# Mutating a minibinder against an ArpU family regulator

The target is a phage transcriptional regulator of the ArpU family, from Pediococcus.

Target sequence: MDVMTLPKLNEKATGNQVKDFFRREYPRIARLAGKNPTELKSTNIDDMPRAPQYGNHVEDNVIEFSNNQLEYLRVVNAIKGCSMISQQIILYDLIQGYNVGWVSAALKYSPQRYNDLKKYAMNEFADTYEYWSGEDLHVYF

Starting minibinder: MSNVQELLNIADFHIGAAISSLAFARIAAERAEDGEDPEENRRIRRSPLQLAIEHLESARDYLEQAQ

This is the structural model for those sequences.
């Protein structure tokens, strides 16, 4: 029985990648899912895109989500897969950017306990986000 | 999972987030009455009450799509 060497999770670095995701990627994912961007603005003079004349979307109800909405769904499902405490930390600290001291006090945790819970929440999100999206935010030694 | 179940799951997320944000709004009001720390040491300012309302509006939109 001498087989070993599973990758060892670097929880701190994984948390940093999750922070980066919520700071740099998530705002764009959310905007694109809640907006109707006019991506064809640059073609407004030379090339007017035709409205789809025959779209199954009007006659069929099987296509209800754009690719942008699917990306947003994956993030939401990943957050829902976390514990309730983790969801609150993600929503108010990582997404909304509330002051850490304010959030920790509102949740009734000491600063030290809150930092531990936040590290856990970020690693939990990395797990659930990989399940829902296939994207791997984990970092290993 | 069907599109309807996915819409319901998103709506459930927003409902839960709205409830949590209302609890935070109550806490913010209590702290303001006591003259304690306003939420000014951060750059992003969306009050917990505004956030609760936005989540409820999102939940409504997803629930309407599911029907």
């Amino acid at each position: 029985m001498d087989v070993m060497t599973l990758p060892k999770l670097n929880e701190k670095a994984t948390g940093n990648q999750v922070k980066d995701f919520f700071r740099r990627e998530y705002p764009r994912i959310a905007r694109l899912a809640g907006k109707n961007p006019t991506e064809l603005k640059s073609t407004n003079i030379d090339d007017m895109p035709r409205a789809p004349q025959y779209g199954n979307h009007v006659e069929d109800n099987v296509i209800e989500f754009s690719n942008n909405q699917l990306e947003y769904l994956r993030v939401v499902n990943a957050i829902k897969g976390c514990s309730m405490i983790s969801q609150q930390i993600i929503l108010y600290d990582l997404i909304q950017g509330y002051n850490v001291g304010w959030v920790s006090a509102a949740l009734k945790y000491s600063p030290q306990r809150y930092n531990d819970l936040k590290k856990y929440a970020m690693n939990e999100f990395a797990d659930t986000y990989e399940y829902w999206s296939g994207e791997d935010l984990h970092v290993y030694f | 999972m069907s599109n309807v179940q996915e819409l319901l799951n998103i709506a459930d997320f927003h409902i839960g987030a709205a409830i949590s944000s209302l609890a935070f709004a109550r806490i913010a009001a209590e702290r303001a009455e006591d003259g304690e720390d306003p939420e000014e040491n951060r750059r992003i300012r969306r009050s917990p009450l505004q956030l609760a309302i936005e989540h409820l509006e999102s939940a409504r939109d997803y629930l309407e799509q599911a029907q």

Every structure and outcome here is a computer prediction, not a laboratory measurement.

## 1. E39R, N41S, R46I and L51M

This mutant is predicted to be a far worse binder than the running best, the starting design. In binder helix 2, L51 had rested on target Y92 and Q96, and R46 had made a backbone hydrogen bond with target Y98. No reliable placement emerges for the mutant, so the cause is unclear.

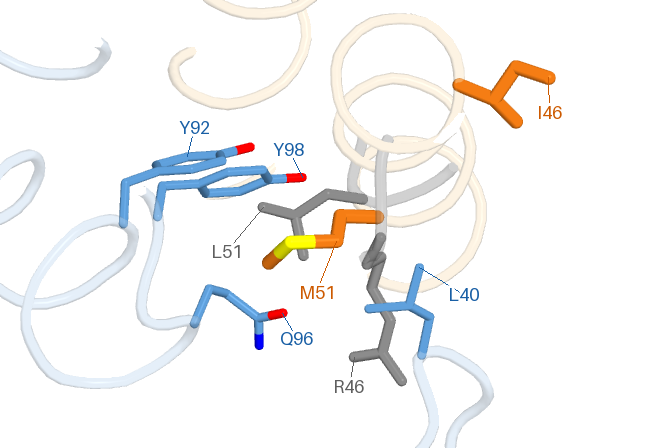
L51M and R46I near target Y92, Q96 and Y98, with old side chains gray, new ones orange and target residues blue. Throughout, dashed lines are the polar contacts of just the one model drawn; the text goes by what most predictions agree on, which may be fewer bonds.

## 2. N9E, S20Y and S47F

Next to the running best, this mutant is expected to bind far worse, and it finds no convincing fit. Binder S20 had hydrogen bonded to target Q88 and Y92. Tyrosine may be too bulky there, though the other mutations could contribute.

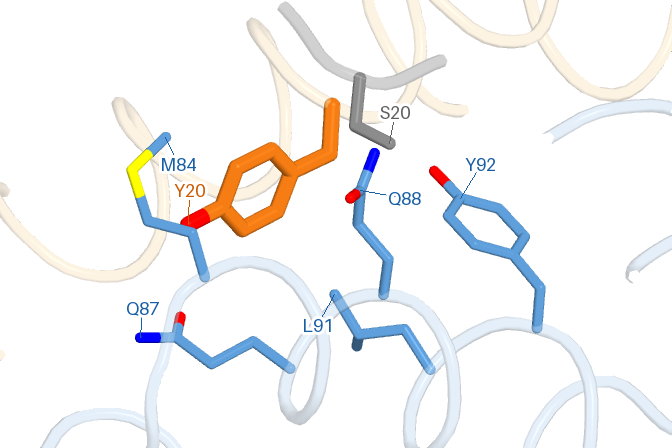
S20Y among target M84, Q87, Q88, L91 and Y92.

## 3. N9E

With N9E alone, the modelled grip tightens. The binder shifts, and this helix 1 residue keeps its backbone hydrogen bond with target K80 while adding a salt bridge to it. Pairing an acid with the positive lysine plausibly explains the gain. N9E is carried forward.

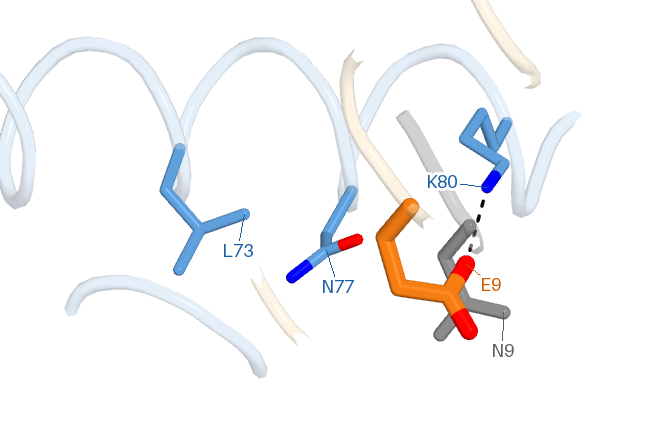
N9E beside target L73, N77 and K80.

## 4. H14Y, R31K and Y62F

The complex is predicted to form far less readily. Binder H14 had hydrogen bonded to target Y72, while R31 and Y62 lay against target W102 and K35, respectively. The swaps look mild, yet together they leave the binder's position uncertain.

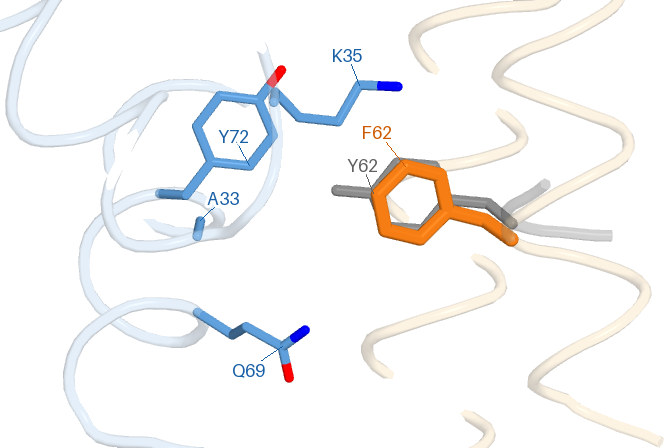
Y62F near target A33, K35, Q69 and Y72.

## 5. I27H, I44A and L51I

The computed interface is about as good as that of the running best, which stays. Binder H27 extends its contact from target A106 to W102 and A105, and binder A44 and I51 reach target Y98. Meanwhile, binder S20 loses its hydrogen bonds, so gains and losses may cancel.

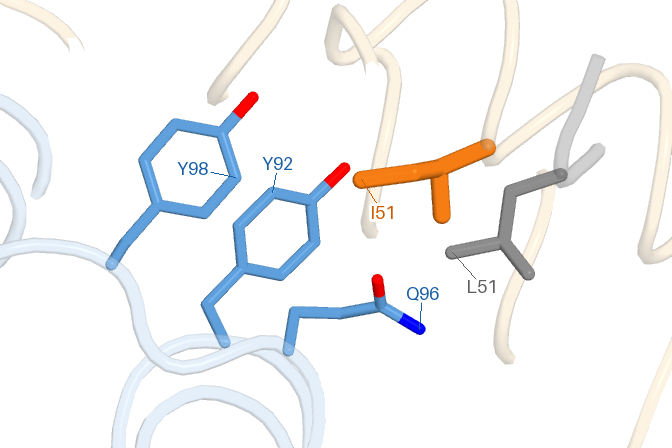
L51I beside target Y92, Q96 and Y98.

## 6. F24M, R45A and S58E

Predicted binding worsens sharply, with no dependable arrangement of the complex. Binder F24 had nestled among target Y92, W102, A106 and L107, whereas R45 and S58 had little or no contact. Losing the ring from that hydrophobic patch is the likeliest cause, though it is not tested alone.

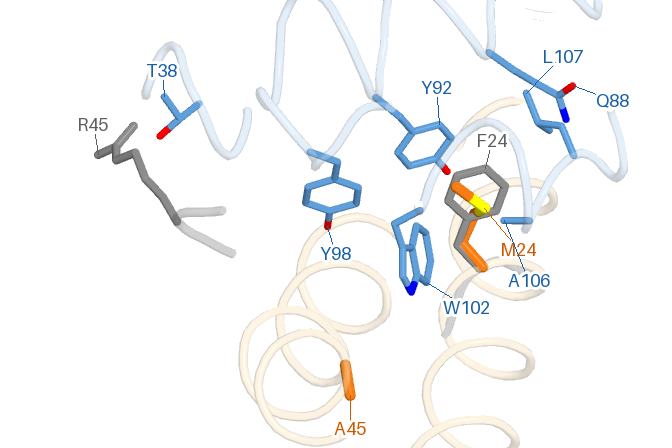
F24M and R45A, with target residues including Y92, W102, A106 and L107.

## 7. E9N, S20M and R43E

In the prediction, this mutant looks like a far worse binder. Reverting binder position 9 removes its salt bridge to target K80. Binder M20 gives up serine's hydrogen bonds to lean on target M84 and Q88, and the binder moves. Both changes could hurt.

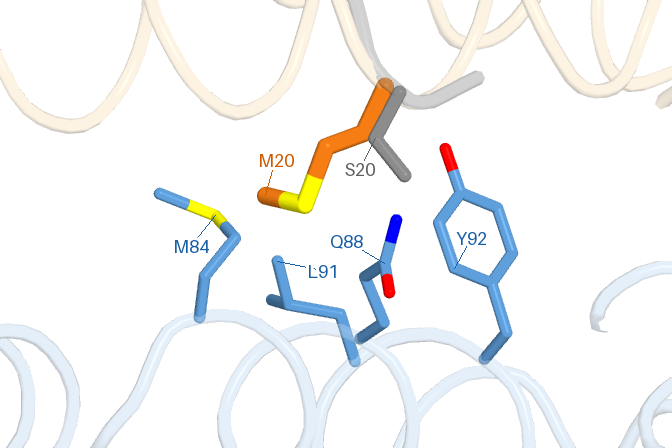
S20M beside target M84, Q88, L91 and Y92.

## 8. R45D, D61N, Y62Q and E64F

This mutant is computed to bind far more weakly than the running best and cannot be placed reliably. Of these binder residues, only Y62 had a steady partner, target K35. The contacts alone do not explain so large a drop.

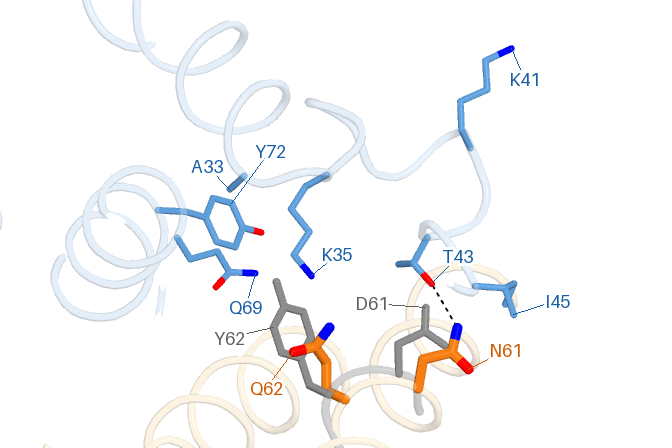
Y62Q and D61N, with target residues including K35, K41 and Y72.

## 9. S2T, L7M and F13V

The predicted grip loosens greatly, leaving no trustworthy fit. Binder L7 had touched target F65, and binder F13 had sat among target V76, I79, K80 and L91. Valine probably leaves that pocket underfilled, and it also favors helices less.

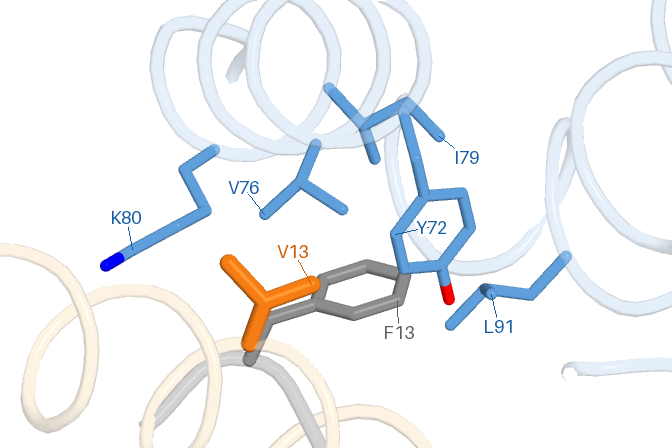
F13V laid onto the earlier design's pose, near target V76, I79, K80 and L91.

## 10. S20N, I44N and E54Q

The complex is expected to form less readily. The binder shifts, and its N44 gains contacts with target Y98 and N99. But binder N20 only grazes target Q88 and Y92, serine's former hydrogen bond partners. Alongside S20Y and S20M, this suggests position 20 needs a small residue, although it never changes alone.

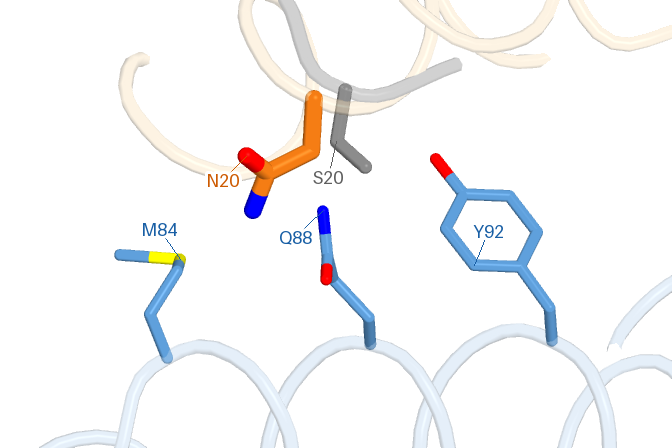
S20N near target M84, Q88 and Y92.

## 11. N3V, R31W and R43S

The modelled interface is better than that of the running best. Binder V3 trades a hydrogen bond to the target backbone for contact with target I63, while retaining F65. Binder W31 covers target A105 and A106 as well as W102, the arginine's partner, and binder position 43 remains peripheral. Extra hydrophobic contact at both ends of helix 1 may be what helps. All three mutations are kept.

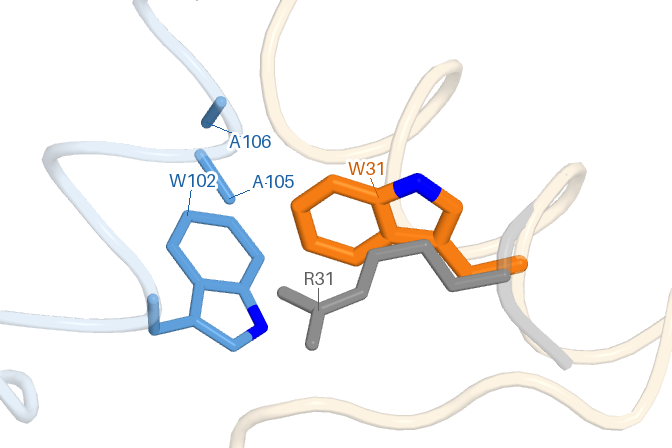
R31W beside target W102, A105 and A106.

## 12. F13W, S43R, P48F and Q50R

Predicted binding improves, and the binder repositions. Its W13 keeps phenylalanine's pocket contacts and adds a hydrogen bond to target Q87, something an indole NH can offer. Binder F48 meets target Y92 in addition to Y98 and W102. Neither arginine makes steady contact, so the aromatics are the likelier contributors. This mutant becomes the running best.

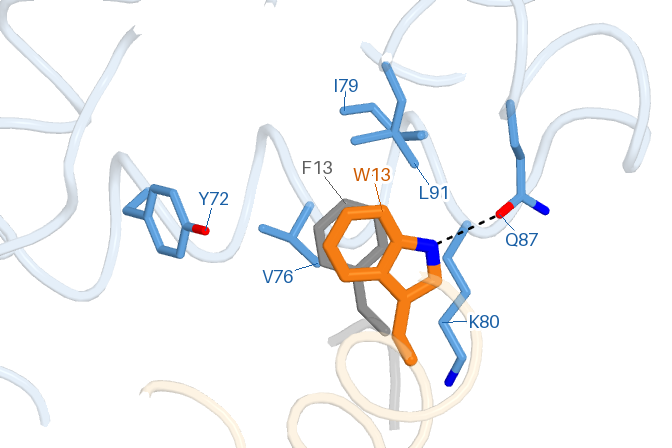
F13W among target V76, I79, K80, Q87 and L91.

## 13. V4E, E6K, F24E and A28L

This mutant is modelled as a far worse binder, with no clear placement. Binder E6 had hydrogen bonded to target N77, and binder F24 and A28 both touched target W102. Burying a charge at position 24 is probably costly, and leucine at 28 may crowd the target's ring.

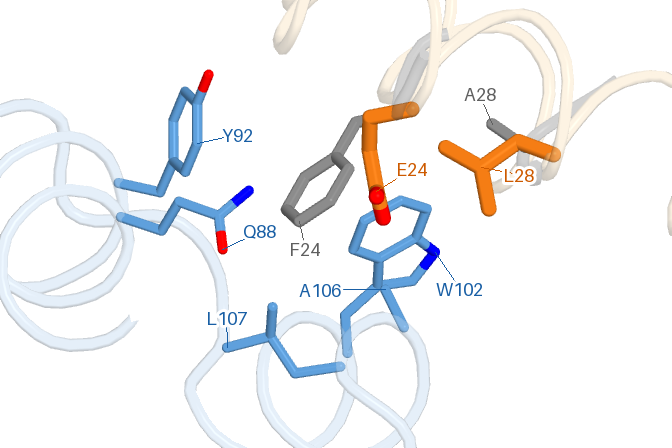
F24E and A28L laid onto the earlier design's pose, near target Y92, W102, A106 and L107.

## 14. A17Q

Next to the running best, this mutant is predicted to bind about equally well. Where alanine made only glancing contact, binder Q17 hydrogen bonds to target Q87 and presses on L91. Losses nearby, including binder W13's contact with target I79, may offset that. The mutation is not kept.

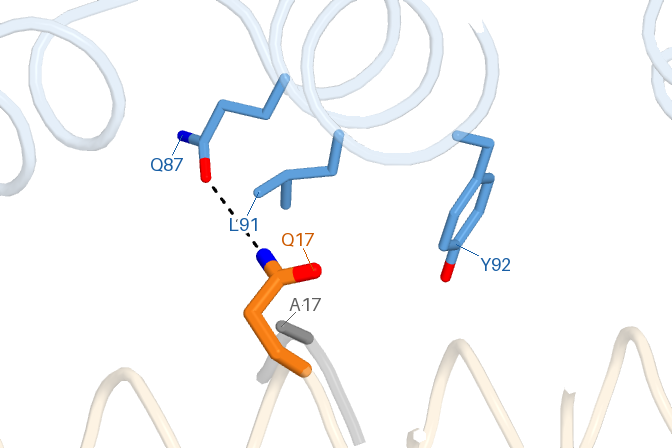
A17Q beside target Q87, L91 and Y92.

## 15. A17Q, S21A and E54Q

The computed grip neither tightens nor loosens appreciably, so the running best stands. Binder Q17 again reaches target Q87, but A21 lacks serine's side chain hydrogen bond to target Y92, and Q54 loses glutamate's bond to target N36. These polar contacts appear exchangeable.

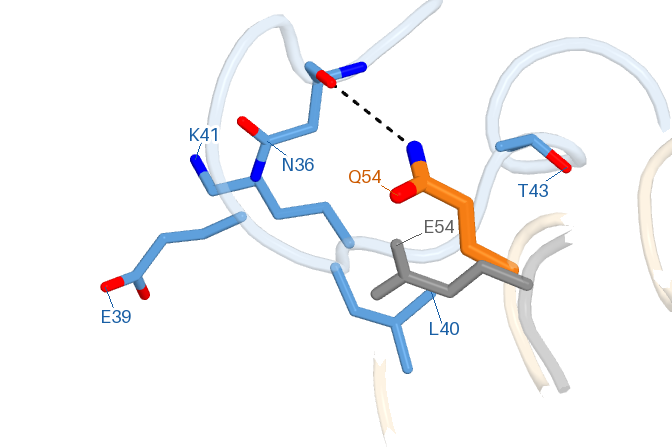
E54Q near target N36, E39, L40 and K41.

## 16. V4I, A28E and W31K

The modelled complex forms far less readily. Binder positions 28 and 31 both let go of target W102, and 31 also leaves target A105 and A106. The binder shifts, and its W13 loses the bond to target Q87. Charged replacements seem poorly suited to the largely nonpolar surface around target W102.

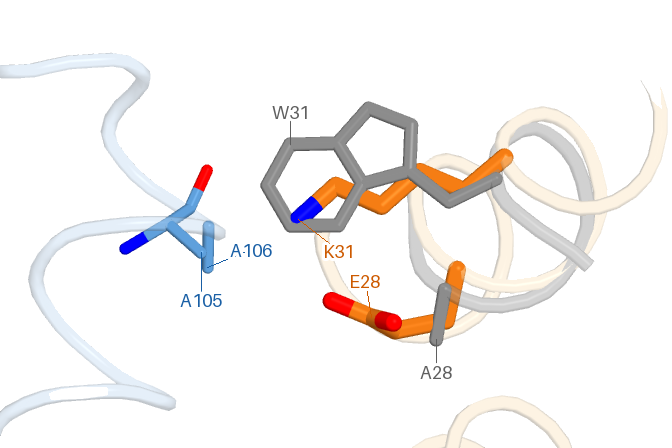
W31K and A28E near target A105 and A106, with the old binder laid onto the new pose.

## 17. H14I

The predicted interface is worse than that of the running best. Binder H14 had only brushed target Y72, and isoleucine has no steady partner. Binder Y62 also loses target K35, but that happens without penalty in mutant 15, so the contacts offer little explanation.

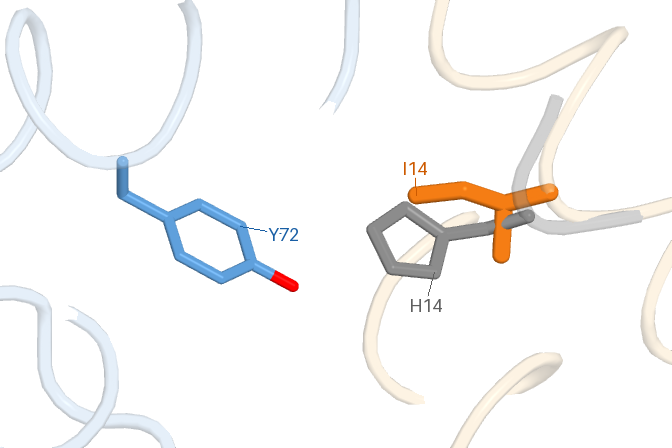
H14I near target Y72.

## 18. S58E

Predicted binding holds. Binder position 58 swaps a hydrogen bond with target K35 for a salt bridge, while binder Y62 loses touch with that lysine. A new charge pair evidently does not guarantee a gain, and serine stays.

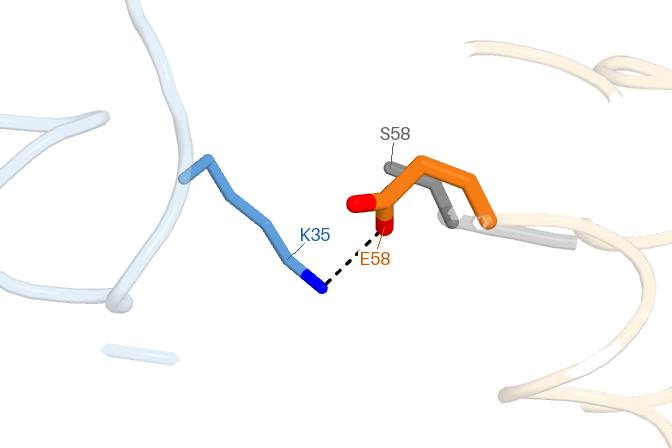
S58E beside target K35.

## 19. I10V, A17Q and E54Q

This mutant is predicted to be about as good a binder as the running best and is not adopted. The shorter binder V10 keeps target L73 but loses V76. Binder Q17 bonds to target Q87, and binder Q54 moves its hydrogen bond from target N36 to the backbone of target E39. The trades seem to balance.

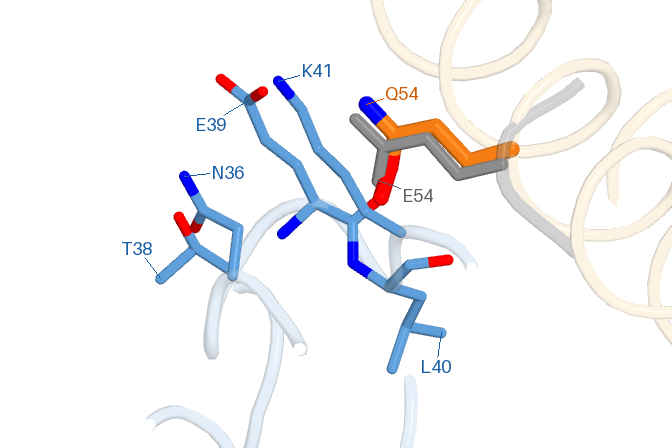
E54Q among target N36, T38, E39, L40 and K41.

## What this target wants from a binder

The overall best is mutant 12, predicted to bind far better than the start. It carries N3V, N9E, F13W, R31W, P48F and Q50R.

Final sequence: MSVVQELLEIADWHIGAAISSLAFARIAAEWAEDGEDPEENRRIRRSFLRLAIEHLESARDYLEQAQ

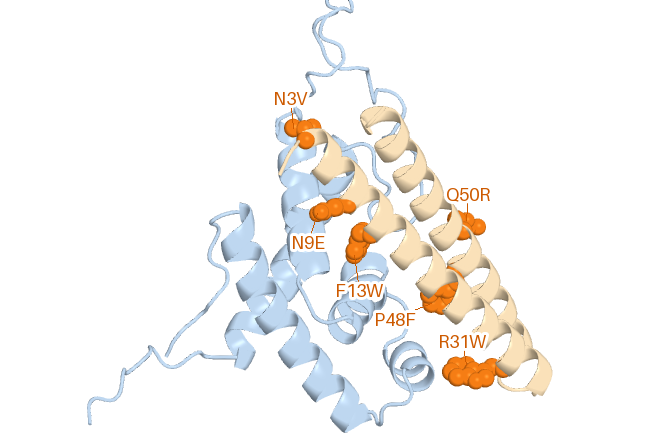
The final complex, with the target pale blue, the binder pale orange and side chains that differ from the start as orange spheres.

The predictions favor a hydrophobic stripe along binder helix 1. V3 and L7 cover target I63 and F65, I10 meets target L73 and V76, and W13 fills the pocket lined by target V76, I79, K80 and L91. Binder aromatics at 24 and 31, joined by 48 from helix 2, cover the target patch around Y92, Y98, W102 and A106.

They also favor an acid at binder position 9 facing target K80, the only gain traced to a single mutation. Small residues suit binder positions 20 and 28, and histidine is preferred at 14. Polar contacts at binder positions 17, 21, 54 and 58 allow more freedom.

The changes to avoid, inferred mostly from combined mutations, are enlarging binder positions 20 or 28, replacing H14, removing the rings at 13, 24 or 31, and introducing charges against the surface around target W102.